Minibinder design against a bacterial cyclophilin-like domain-containing protein

Target sequence: MKKMKITANDRHFTANLEENATTAALLSQLPLTLPMLNLYNRELTYRFQQALPANEAHTTGYAVGDIAYWTPRHSLVIFYEQTGEVISNLQKIGHINAGDLKQFRSSRNIKMQFEED

Starting binder: SAEGRKVRLAHRNTRNEVQGAKMEIEYFKDLIASGLATEAEKAYYRAEIADAKRRLPHLRRRARRLLRAVRWYRAHD

All structures and outcomes here are computed rather than measured, so each statement about binding is a prediction from a modeled interface.

1. E26Q, in the binder's first helix, is predicted to be helpful and becomes the running best. Binder Glu26 only grazes target Asn109, and the neutral Gln26 has no lasting contact. Elsewhere, binder Glu24 and Phe28 come to rest against target Arg47, and binder Asp51 forms a salt bridge with target Arg73, while contacts with target Met36, Leu37 and Asn109 are lost. Any benefit therefore seems indirect, perhaps from a change in how the helices settle.

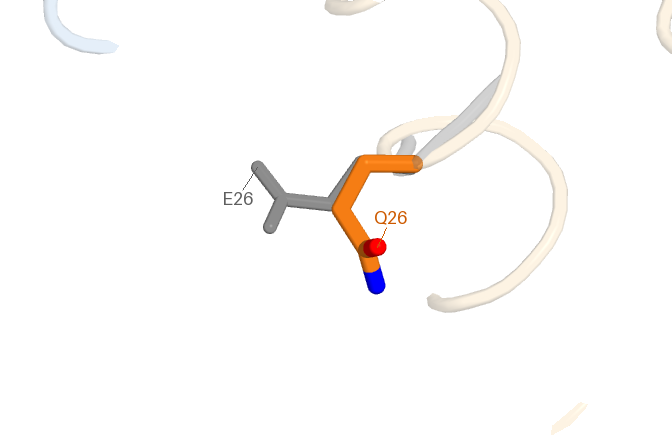
E26Q is shown with the old binder laid onto the new pose, the old side chain gray and the new one orange; target residues, blue when shown, are too distant to appear. Here and below, any dashes link polar atoms that lie close in one sampled model; the description keeps to bonds found in a majority of the models.

2. E41F, in the second helix, scores far below the running best and is dropped. Binder Glu41 just reaches target Gln49, whereas the phenylalanine ring packs against it. The Arg47 packing and Arg73 salt bridge gained on the target in step 1 disappear, and binder Gln19 and Met23 pick up other contacts. A bulky nonpolar ring may be a poor match for this polar spot, even though it adds contact.

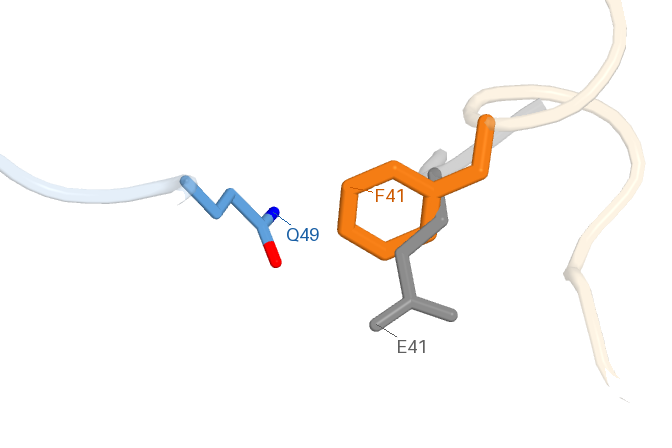
E41F is shown beside target Gln49.

3. The second-helix replacement D51E is predicted to be harmful, so Asp51 stays. Binder Asp51 pairs with target Arg73, but Glu51, with the same charge and one more methylene, finds no steady partner. Packing on target Arg47 also goes, while binder Asn16 and Met23 gain contacts. The longer side chain may place its carboxylate less suitably, since conserving charge does not conserve geometry.

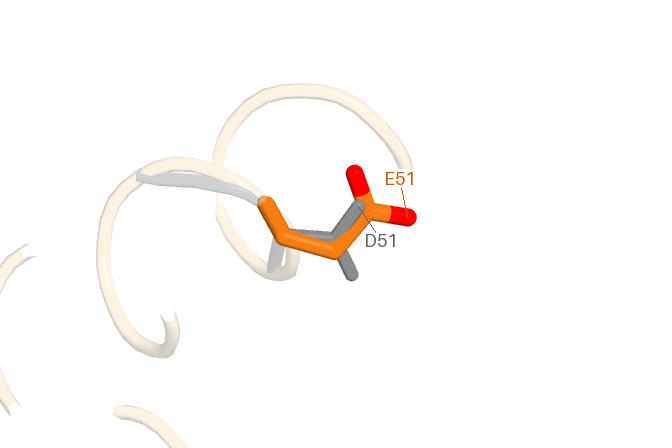
D51E is shown with the old binder laid onto the new pose and no target residue near enough to draw.

4. E24Q, in the first helix, is predicted to be very damaging and is not kept. Binder Glu24 lies against target Arg47 and forms a salt bridge with it, while Gln24 holds no stable contact. The pose shifts, and binder Phe28 and Glu48 lose their contacts with the same arginine, as does binder Leu31 with target Pro35. Glutamine is close to glutamate in size, which suggests that the negative charge helps hold the binder in place.

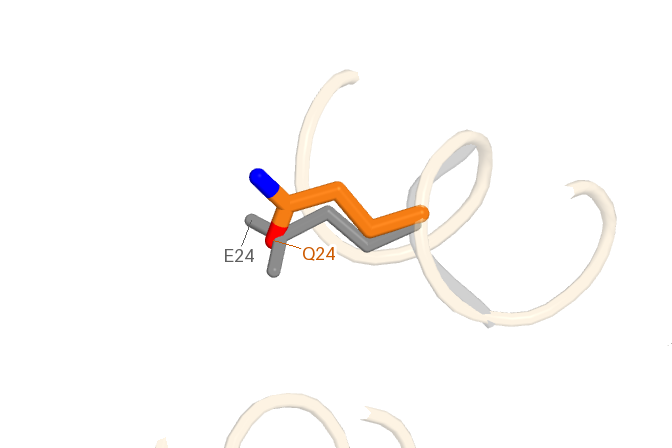
E24Q is shown with the old binder laid onto the new pose and no target residue within drawing range.

5. Y44I, in the second helix, scores about level with the running best, which keeps its tyrosine. Binder Tyr44 rests on target Gln49, a contact the smaller isoleucine gives up. The Arg47 packing and Arg73 salt bridge from step 1 vanish again, while binder Asn16 and Gln19 gain hydrogen bonds to the backbone of target Tyr40. These may compensate, but the result warns against blaming steps 2 and 3 on those same losses alone.

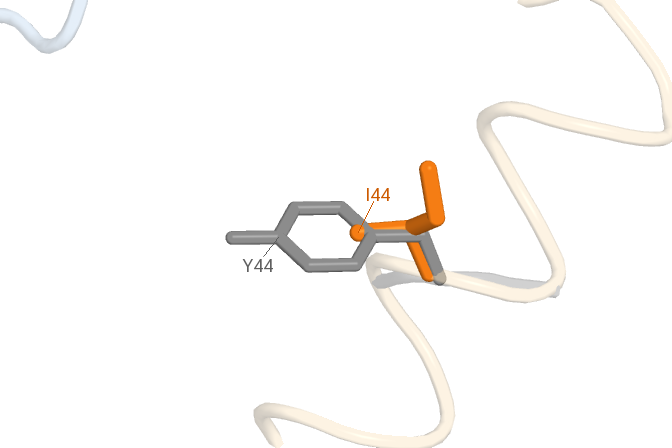
Y44I is shown with the old binder laid onto the new pose, without any target residue close enough to include.

6. E17Y, in the first helix, is predicted to be advantageous and joins E26Q in the running best. Binder Glu17 only packs against target Tyr40. Tyr17 keeps that contact, adds packing on target Glu85, and hydrogen-bonds to both Glu85 and target Arg42. Tyrosine plausibly suits this mixed patch because its ring offers a broad surface and its hydroxyl can both donate and accept a hydrogen bond. Removing a negative charge near Glu85 may also help.

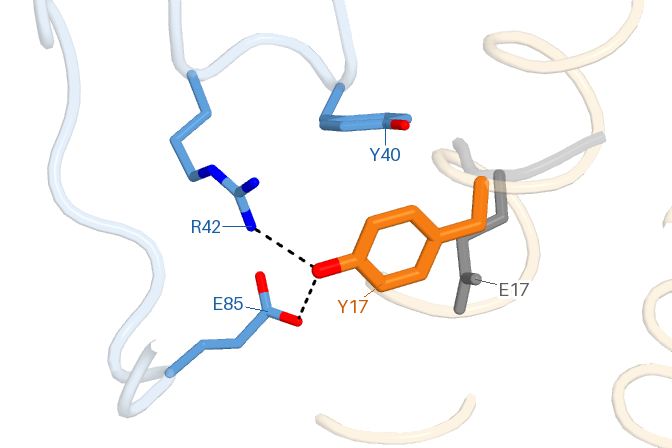
E17Y is shown with target Tyr40, Arg42 and Glu85.

7. With G20I, in the first helix, the design scores far below the running best, and Gly20 is retained. This binder glycine sits in light contact with target Leu39 and Tyr40. The isoleucine variant cannot be placed on the target with confidence, so its contacts are unknown. A likely explanation is that the helix passes too close to the target here to accommodate a branched side chain.

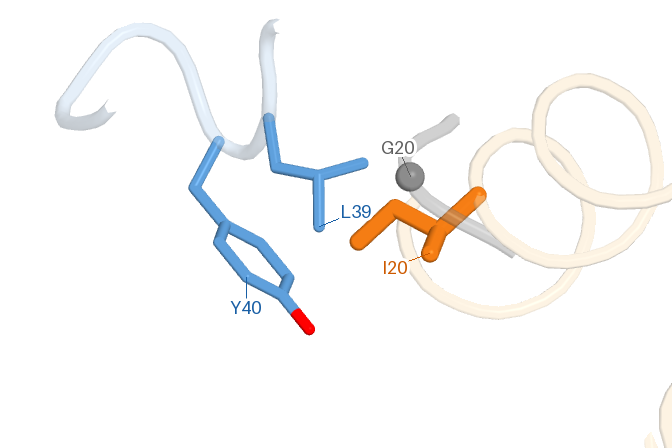
G20I is shown with target Leu39 and Tyr40.

8. K29R is predicted to be harmless, but brings no gain and is not carried forward. Neither lysine nor arginine at this position in the binder's first helix makes sustained contact with the target. Exchanging one long, positive side chain for another appears to leave the interface much as it is.

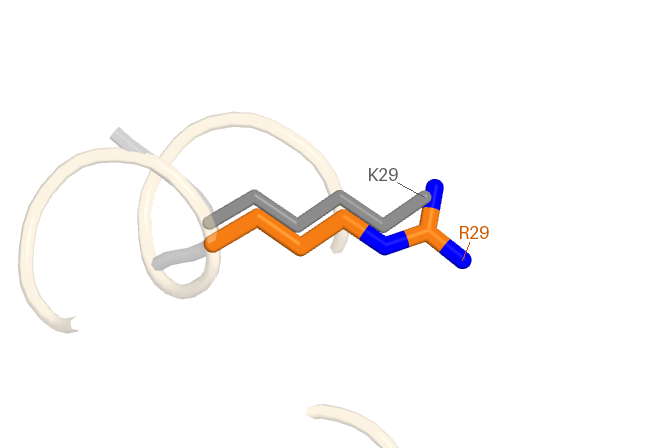
K29R is shown with no target residue close enough to draw.

9. E41N is predicted to be tolerated, and the running best stays as it is. Where binder Glu41 merely brushes target Gln49 from the second helix, Asn41 makes a hydrogen bond to it. That bond may do little more than replace bonds to water. Together with step 2, this suggests that the position accepts polar side chains more readily than a large hydrophobic ring, and does not need its charge.

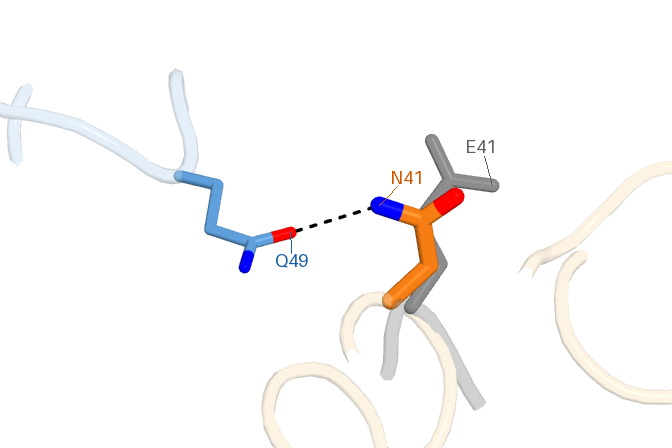
E41N is shown next to target Gln49.

10. M23D, in the first helix, scores above the running best and is carried forward with E26Q and E17Y. Binder Met23 packs against target Asn38, while the shorter Asp23 only skims target Leu37, Asn38 and Leu39. The contacts do not explain the gain. A small polar residue may fit beside this strand more easily than a long, flexible methionine, but the step cannot separate size from charge.

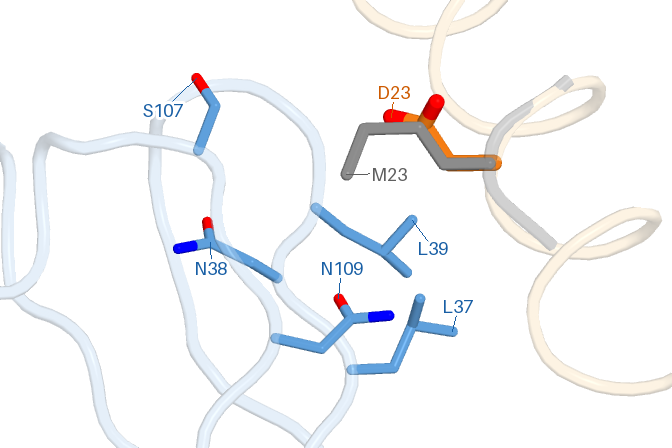
M23D is shown with target Leu37, Asn38, Leu39, Ser107 and Asn109.

11. Y27S, in the first helix, is predicted to be harmful and is set aside. Binder Tyr27 lays its ring against target Pro35 and Leu37 and hydrogen-bonds to the Pro35 backbone. Ser27 trades all of this for a hydrogen bond to target Asn109. Binder Phe28 moves to target Leu37 and binder Glu24 bonds to target Tyr40, both ceasing to pack on target Arg47. The new contacts apparently cannot make up for the missing tyrosine.

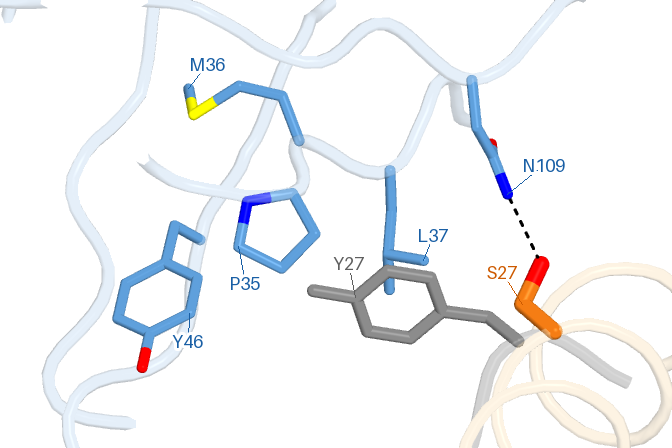
Y27S is shown with target Pro35, Met36, Leu37, Tyr46 and Asn109.

12. The replacement G20F is predicted to be severely damaging, so the running best is unchanged. The slight contact of binder Gly20 with target Leu39 and Tyr40 gives way to a complex with no reliable pose. Leucine and tyrosine could be good neighbors for an aromatic ring if there were space for it. As with isoleucine, the added bulk probably prevents the first helix from seating.

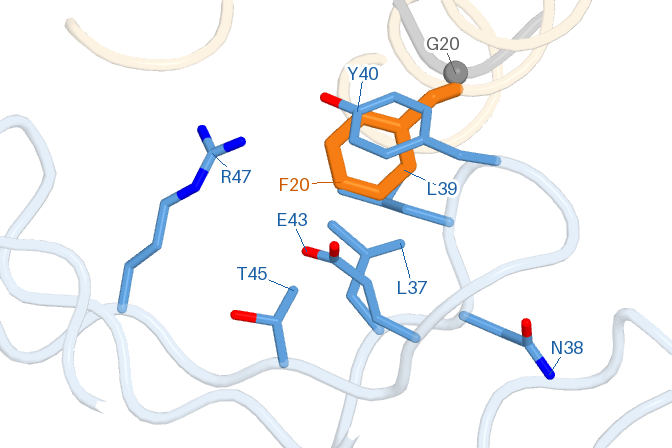
The G20F variant is laid onto the earlier design's pose, with target Leu37, Asn38, Leu39, Tyr40, Glu43, Thr45 and Arg47.

13. Y27F scores below the running best, and the tyrosine stays. Binder Phe27 still packs against target Pro35 and Leu37 and also reaches target Asn109, but it cannot hydrogen-bond to the Pro35 backbone. Because only the hydroxyl is removed, this is a cleaner comparison than step 11. It suggests that the backbone hydrogen bond contributes something that ring packing alone does not supply.

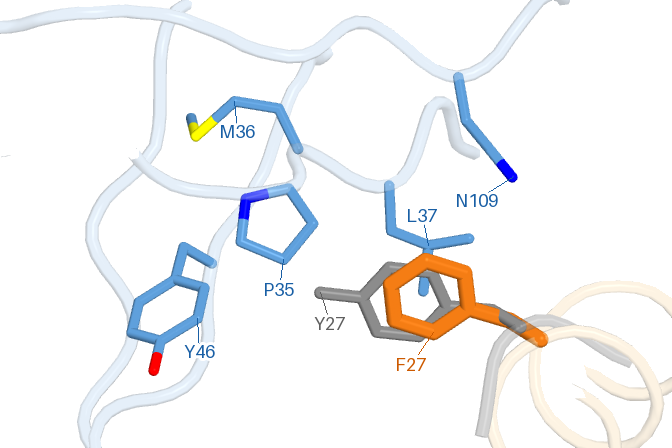
Y27F is shown among target Pro35, Met36, Leu37, Tyr46 and Asn109.

14. G20E is predicted to be very harmful and is discarded. Binder Gly20 lies just within reach of target Leu39 and Tyr40, but with glutamate the binder again has no trustworthy placement. Branched, aromatic and now flexible, charged side chains all fare alike, which points to lack of room as the shared cause. Without dependable poses, that remains an inference.

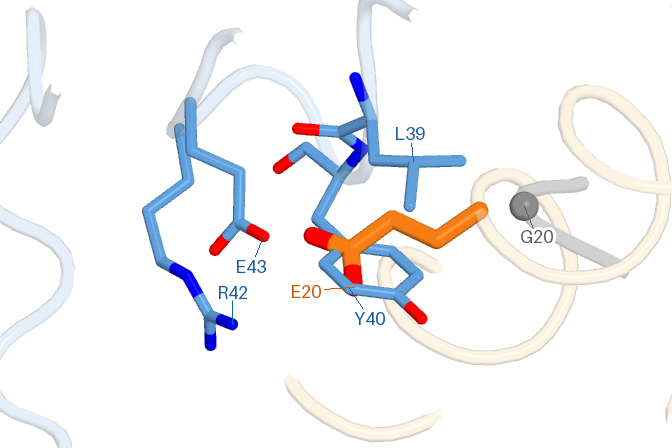
The G20E variant is laid onto the earlier design's pose, with target Leu39, Tyr40, Arg42 and Glu43.

15. Y44W scores about the same as the running best and is not adopted. Binder Tyr44 packs only on target Gln49, whereas the larger tryptophan spreads across target Arg47, Phe48 and Gln49. Meanwhile, binder Glu48 stops packing against target Arg73. Since neither less contact with isoleucine nor more with tryptophan changes the outcome, this second-helix position seems to contribute little to predicted binding.

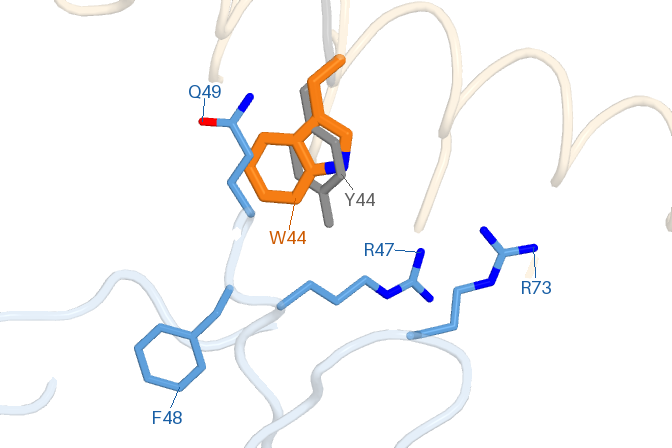
Y44W is shown with target Arg47, Phe48, Gln49 and Arg73.

16. Y27V is predicted to be damaging, and the running best keeps Tyr27. Binder Val27 preserves packing on target Leu37 but loses both the packing and the backbone hydrogen bond at target Pro35. Packing on target Arg47 and Arg73 also thins, although binder Asn13, Asn16 and Tyr17 gain contacts. Serine, phenylalanine and valine all miss the bond to Pro35, which supports the idea that this position needs both the reach and the hydroxyl of tyrosine.

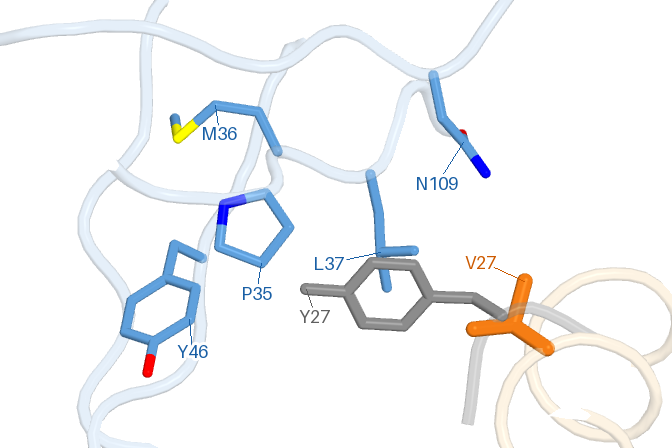
Y27V is shown alongside target Pro35, Met36, Leu37, Tyr46 and Asn109.

17. H76R, near the end of the binder's second helix, is predicted to be harmless and leaves the running best in place. Neither His76 nor Arg76 has a steady contact with the target, so the added positive charge presumably has no partner to attract or repel.

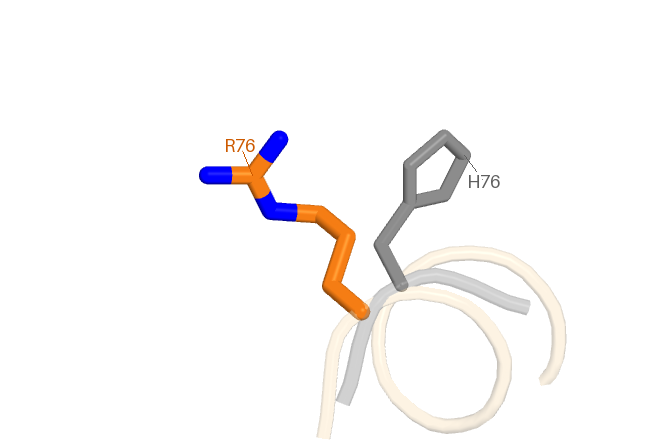
H76R is shown with no target residue near enough to appear.

The best design overall is the one from step 10, which carries E17Y, M23D and E26Q and scores far above the starting binder in predicted binding.

Final binder: SAEGRKVRLAHRNTRNYVQGAKDEIQYFKDLIASGLATEAEKAYYRAEIADAKRRLPHLRRRARRLLRAVRWYRAHD

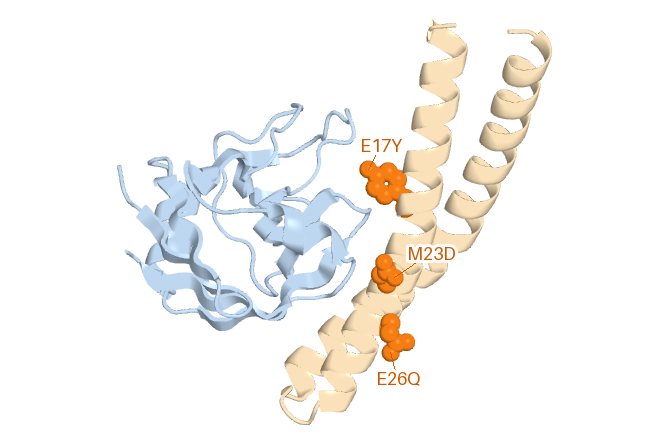
The whole final complex is shown with the target pale blue, the binder pale orange and the side chains that differ from the start as orange spheres.

The final interface is modeled with confidence, and the predictions favor a first helix held by two tyrosines. Binder Tyr17 combines packing and hydrogen bonding at the patch formed by target Tyr40, Arg42 and Glu85. Binder Tyr27 covers target Pro35 and Leu37 and bonds to the Pro35 backbone. Between them, the binder does best with glycine at position 20, aspartate over methionine at 23, a negatively charged glutamate at 24 facing target Arg47, and glutamine over glutamate at 26. Binder Asn13, Asn16, Phe28 and Leu31 add contacts along this helix, though no step tests them.

On the second helix, the predictions favor acidic side chains facing the target's arginines. Binder Asp51 pairs with target Arg73, and the untested binder Glu48 bridges target Arg47 and Arg73. Binder positions 29, 44 and 76 tolerate the replacements tried, and position 41 accepts a small polar residue. The changes to avoid in the binder, as predicted, are adding bulk at 20, neutralizing 24, giving up the tyrosine or even its hydroxyl at 27, placing a hydrophobic ring at 41, and lengthening the acid at 51.